# Reading the interface between a minibinder and a GntR family regulator

The surface covered by this binder is mostly helical, a stretch of nonpolar side chains with charged and polar residues around it. It belongs to the target, a bacterial transcriptional regulator of the GntR family. The binder is a 71-residue minibinder that lays its first and third helices across this surface.

Target sequence: MESVNRNATLTEQAVDSIRLEIIKGSLIPGPLYTGSEVARKLGVSRTPVREALMELARRGMVRIEDKRGFRVLKTSLDALLQVFQVRIMLEVPLSRLATLNKNDSASAEFESAVAQFLTAAESGDPNAVLRADRDFHQTLLSGSGNEKALVILQEQRDFVLSTGVGTVPTSRSAMECFNDHADIISGYREGDPQAVGRAVFRHIANTAQVLIQQETLNCPEFATADVEQSFAWLSTPSEGVL

Starting binder sequence: SVEAERRDIHEQLLRGARWLIRSSRPRLGVPNSSPERRALHDRAEARADELARTGDSQAVINLLQDFLDAI

Each design makes one substitution in the baseline, meaning the best binder so far, which at first is the starting sequence. All structures and changes in binding come from computation, and none from measurement.

## Helix 1 and the loop beyond it

What happens when I9Y puts an aromatic ring into the binder's first helix? The design is predicted to bind far worse. In the baseline, I9 nestles against the target's P93, R96 and L97, whereas with tyrosine the binder cannot be placed reliably on the target. The larger ring and its polar hydroxyl are probably a poor match for the space that isoleucine fills.

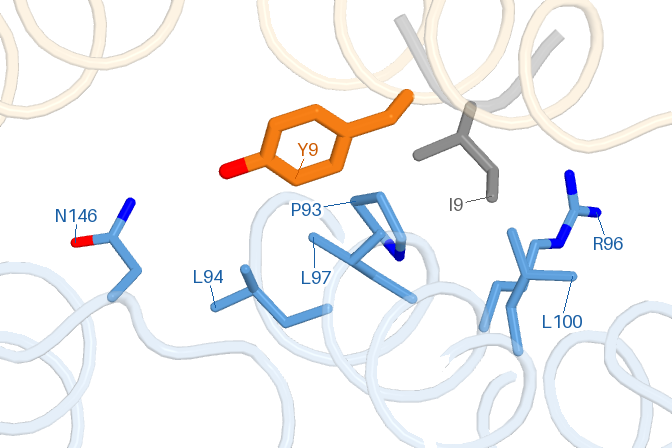
I9Y is shown near target P93, R96 and L97, with the old side chain in gray, the new one in orange and the target's residues in blue. In every panel, a dashed line is a polar contact in that particular model; some don't hold up in repeat predictions, and the text doesn't count them.

How does tyrosine fare in the binder's loop, as R27Y? Predicted affinity is about the same. R27 has no lasting partner, while Y27 rests against the target's Q156 and hydrogen bonds to it. Elsewhere, binder R15 gains a hydrogen bond to the backbone of target T236, and binder L68 loses touch with target I152. These changes may offset one another, and R27 stays.

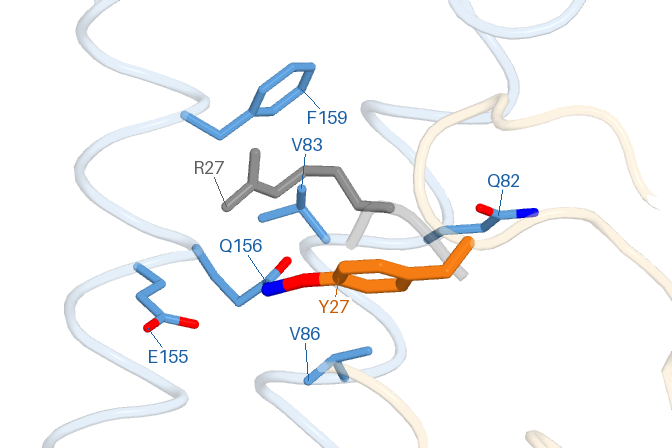
R27Y is shown with nearby target residues, including E155, Q156 and F159.

## Across the three helices

What does reversing a charge in helix 3, with D69R, do? It gives a better predicted binder. D69 makes no consistent contact, but R69 forms a salt bridge with the target's E155, and binder L68 shifts from target I152 to V86. The likely reason for the gain is that arginine has both the length and the positive charge to pair with the glutamate. D69R joins the baseline.

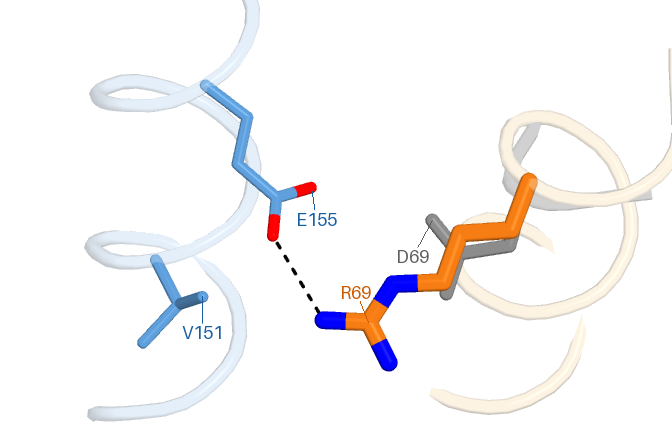
D69R appears beside target V151 and E155, with the old binder laid onto the new pose.

Back in helix 1, how does glutamine compare with isoleucine in I9Q? Predicted affinity is far lower. The packing of I9 against target P93, R96 and L97 gives way to a complex with no dependable arrangement. Glutamine is slimmer than tyrosine, so bulk alone seems an incomplete explanation, and the site probably also prefers a purely hydrocarbon side chain.

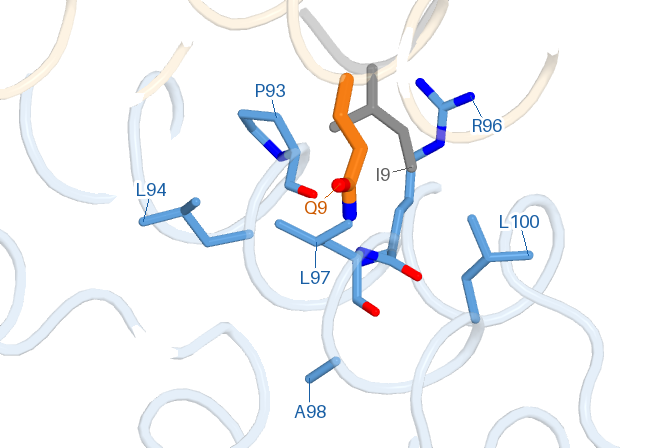
The I9Q variant is laid onto the earlier design's pose, near target P93, R96 and L97.

Does an added negative charge in helix 2, from A52E, matter? The design is predicted to bind about as well as the baseline. Neither alanine nor glutamate keeps any contact with the target here, so the new charge presumably lies too far from the interface to have much effect. The substitution is not kept.

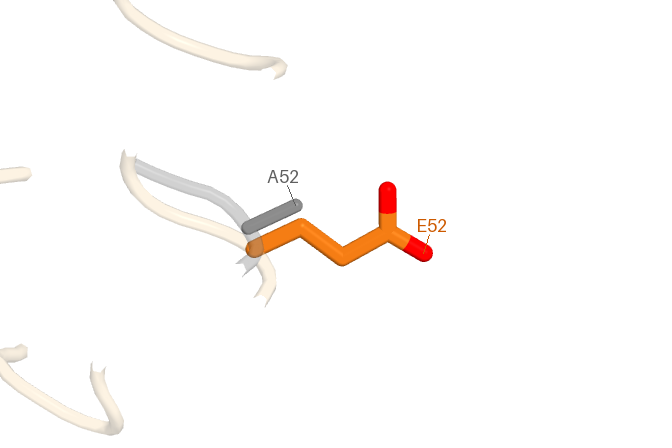
A52E is shown with no target residue close enough to be drawn.

What follows when L13K brings lysine into helix 1? The result is a far poorer predicted binder. L13 lies against the target's P93, and with lysine no trustworthy placement of the binder emerges. A proline ring offers nothing to balance a charge, so drawing the lysine's amino group out of water is likely to be costly.

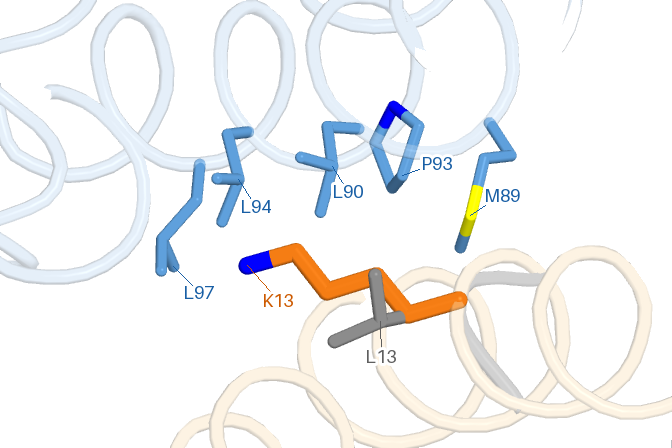
The L13K variant is overlaid on the earlier design's pose, beside target L90, P93 and L94.

And what of arginine at that position, in L13R? This design is also predicted to bind far worse. The leucine that touches target P93 is gone, and the binder's position again becomes uncertain. Arginine spreads its charge more widely than lysine, but the shared outcome suggests that long, positively charged side chains do not suit this nonpolar patch.

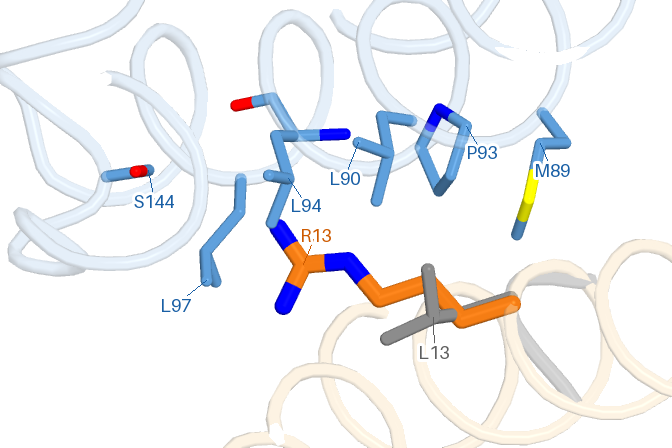
The L13R variant is set on the earlier design's pose, among target M89, P93, L94 and L97.

How does the binder respond to Q12V, one residue earlier in the helix? Predicted affinity hardly moves. Q12 leans on target P93 and hydrogen bonds to target R96. Valine keeps the packing but cannot make the bond, and binder I61 also loses contact with target N146. The hydrogen bond appears to add little, perhaps because water can take its place. The baseline retains Q12.

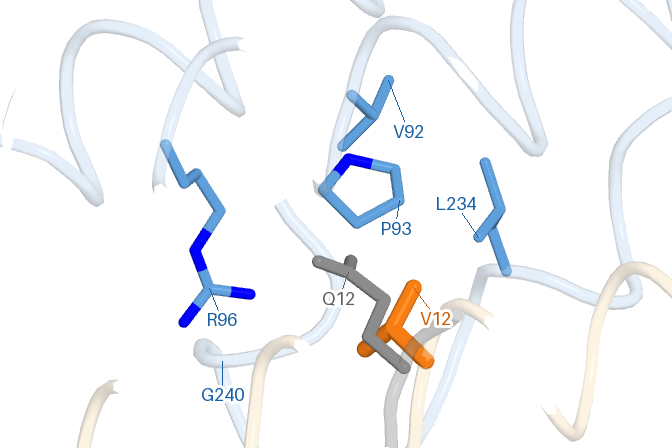
Q12V is shown next to target V92, P93 and R96.

What does an acidic side chain do in I9E? It makes a far poorer predicted binder. I9 fits against target P93, R96 and L97, and although glutamate could in principle pair with that arginine, the design has no convincing bound arrangement. Isoleucine probably uses the hydrocarbon stem of R96, so a charged neighbor need not call for an opposite charge.

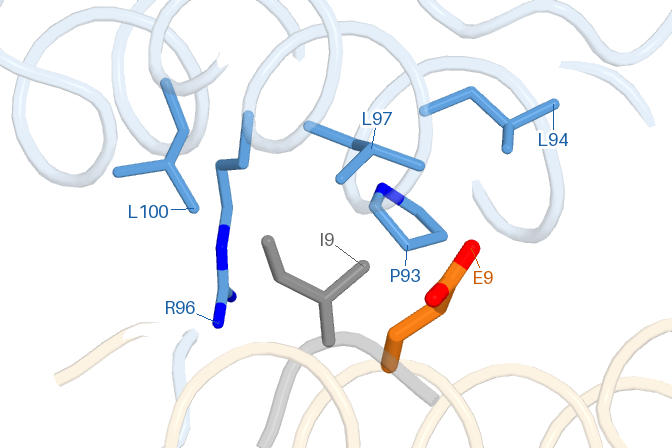
I9E is shown with target P93, L94, R96, L97 and L100.

## Along the face formed by helices 1 and 3

What comes of Q58Y, an aromatic substitution early in helix 3? The design is a comparable predicted binder. Q58 hydrogen bonds to the target's N146, which tyrosine only grazes, and binder I61 loses its contact with N146 too. Meanwhile binder L20 meets target V86, and binder S24 hydrogen bonds to target Q82. Gains and losses seem to balance, and Q58 remains.

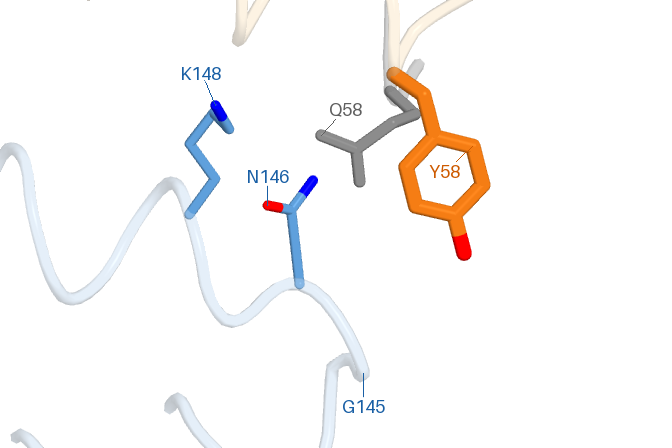
Q58Y appears beside target G145, N146 and K148.

Does removing a positive charge from helix 1, with R7M, make a difference? Predicted affinity is essentially unchanged. Neither side chain engages the target consistently, although binder L13 picks up a contact with target L90. Even on a helix that lies along the target, some positions apparently contribute little. R7 stays in place.

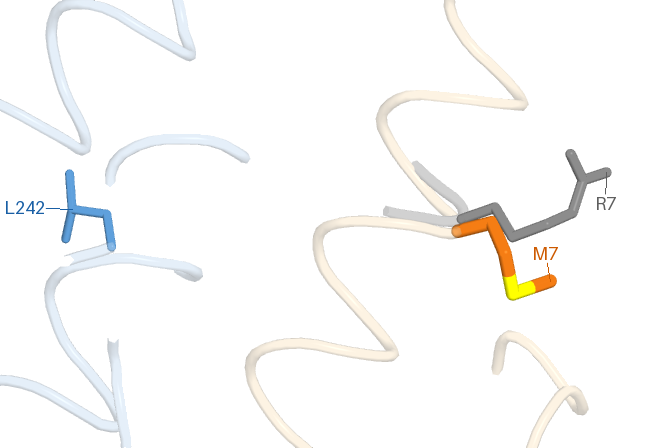
R7M is shown with target L242.

How does methionine serve farther along the helix, in L13M? The design is predicted to bind much like the baseline. M13 keeps leucine's contact with target P93 and also reaches target L94. Binder L20 gains target V86, while binder I61 loses target N146. Methionine is long and flexible like lysine, which points to charge as the likely problem with L13K. The baseline is unchanged.

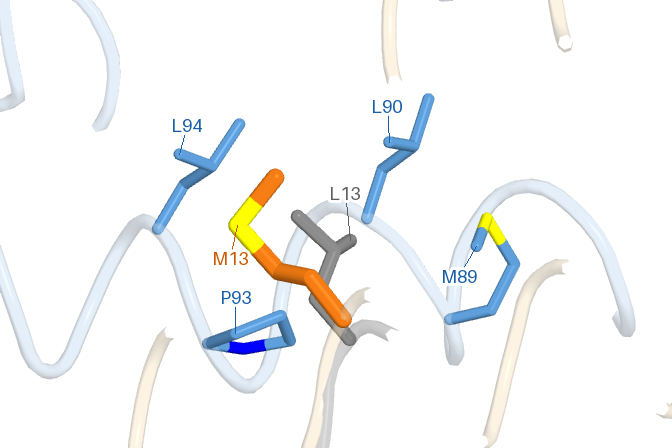
L13M is shown among target M89, L90, P93 and L94.

What if L13I moves the side chain's branch closer to the backbone? Predicted affinity stays roughly level. Isoleucine sits against target P93 as leucine does. Binder L20 gains contact with target V86, and binder N62 loses a hydrogen bond to target K148. Position 13 seems to depend more on nonpolar character than on exact shape, and leucine is retained.

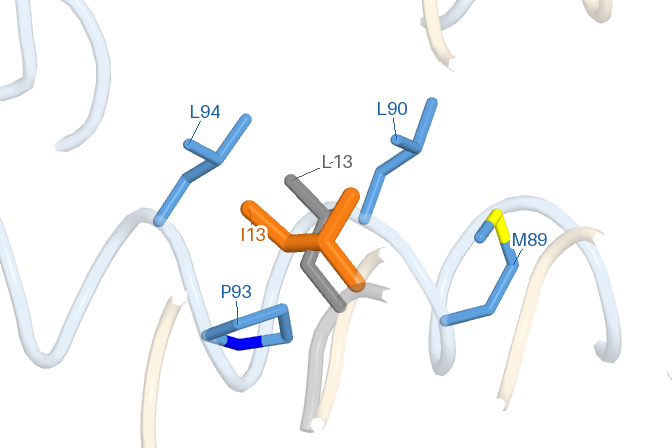
L13I appears alongside target M89, L90, P93 and L94.

Near the start of helix 1, what is the effect of R6M? The design is neither a better nor a poorer predicted binder. R6 lies along target L100 and hydrogen bonds to target N101, and methionine preserves only the packing. Binder Q12 now touches target L242, whose backbone accepts a hydrogen bond from binder R15. These contacts may compensate, or the lost bond may matter little. R6 is kept.

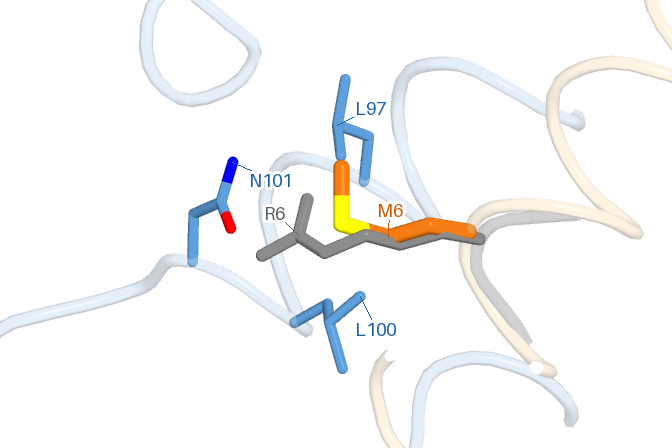
R6M is shown near target L97, L100 and N101.

What happens when D8R reverses a charge in the same helix? Predicted affinity remains about where it is. D8 forms a salt bridge with the target's R96, and R8 instead brings a positive charge close to that arginine. This would ordinarily be unfavorable, so the contacts do not explain the result. The baseline keeps D8.

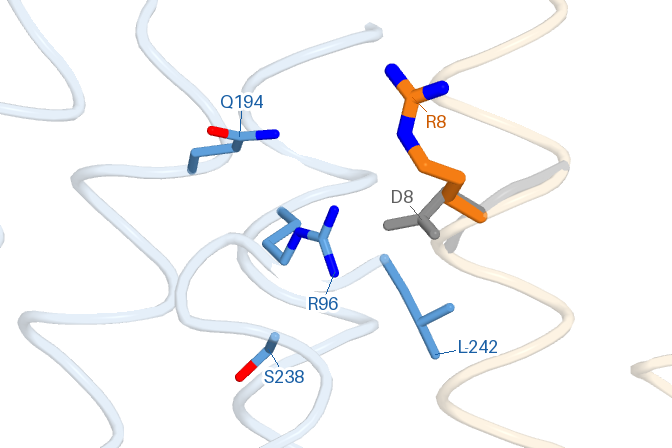
D8R is shown with target R96, Q194, S238 and L242.

How does a shorter, nonpolar side chain in helix 3 fare, with Q65V? The design is predicted to bind far better. Q65 hydrogen bonds to target K148 and rests against both K148 and I152. Valine gives up the bond, keeps the packing and adds target A149. A compact hydrocarbon probably suits this patch, made of alanine, isoleucine and a lysine stem, better than a flexible amide does.

Other contacts shift as well and may contribute. Binder W19 gains target M89, binder Q58 hydrogen bonds to the backbone of target S144, and binder N62 moves its hydrogen bond from target K148 to N146. Binder I61 lets go of target K148 and A149. Q65V is carried forward alongside D69R.

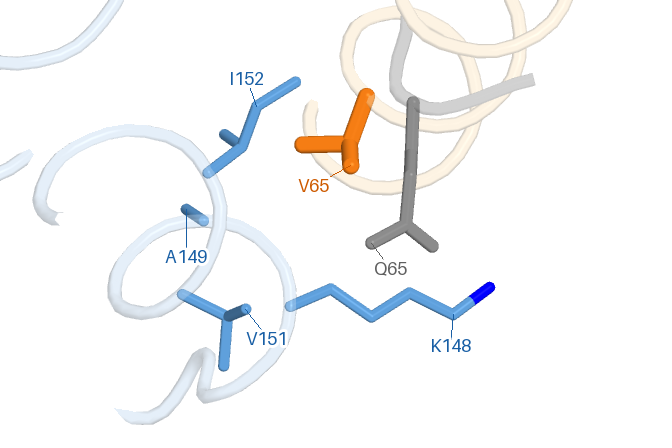
Q65V appears beside target K148, A149, V151 and I152.

## The surface around the target's R96

What does shortening a side chain early in helix 1, with E5S, do? Predicted affinity is little changed. E5 forms a salt bridge with target R96, hydrogen bonds to target Q194 and touches target L100 and P193, while serine retains only the L100 contact. The polar interactions may barely repay the cost of separating their partners from water. E5 stays.

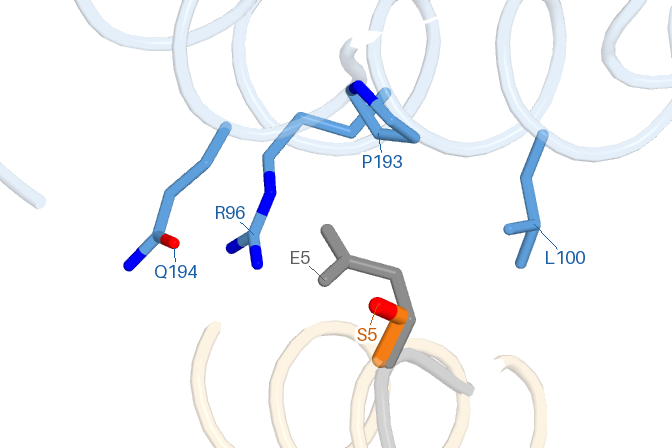
E5S is shown with target R96, L100, P193 and Q194.

And how does serine do one helical turn along, in I9S? The design is a far poorer predicted binder. Where I9 spans target P93, R96 and L97, serine reaches only L97. The hydrogen bonds from binder E5 to target Q194 and from binder R6 to target N101 also disappear. A small polar residue likely leaves the site underfilled and loosens this part of the helix, so I9 remains.

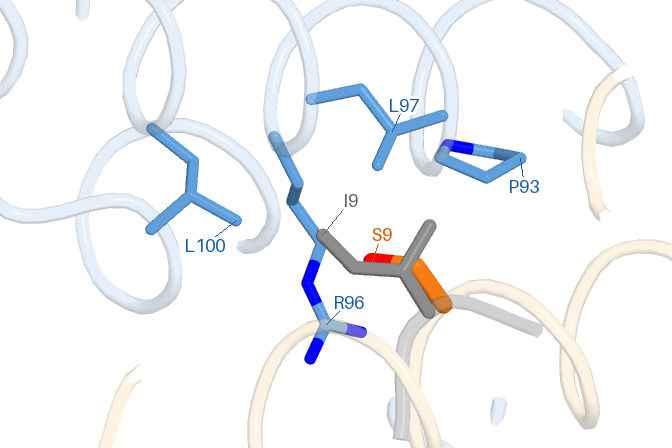
I9S is shown near target P93, R96, L97 and L100.

## The whole interface

The best design overall carries D69R and Q65V. It is predicted to bind far better than the starting binder, and its interface is modelled with confidence.

Final binder sequence: SVEAERRDIHEQLLRGARWLIRSSRPRLGVPNSSPERRALHDRAEARADELARTGDSQAVINLLVDFLRAI

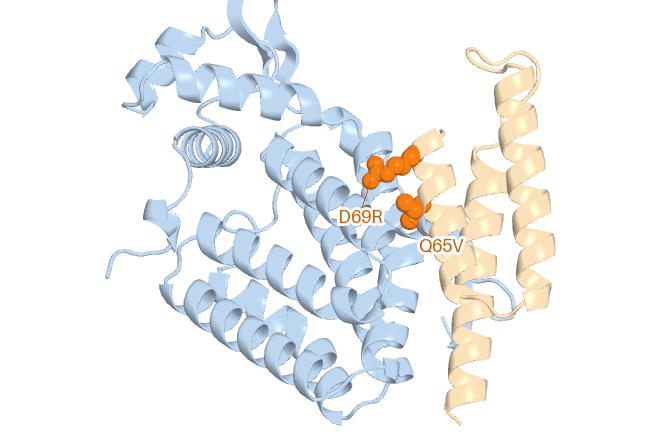
The final complex shows the target in pale blue and the binder in pale orange, with the side chains changed by Q65V and D69R as orange spheres.

On binder helix 1, the predictions favor aliphatic side chains over the nonpolar patch around target P93. Position 9 appears the most demanding, with isoleucine far ahead of tyrosine, glutamine, glutamate and serine, though other aliphatic residues are untested there. Position 13 accepts leucine, isoleucine or methionine. On helix 3, the predictions favor a compact nonpolar valine at position 65, against target K148, A149 and I152, and an arginine at position 69 that can reach target E155.

Binder positions 5, 6, 7, 8, 12, 27, 52 and 58 each tolerate the one substitution tried, even where it removes a hydrogen bond or salt bridge. The choices to avoid, by these predictions, are polar or charged side chains at position 9, whether large or small, and a positive charge at position 13.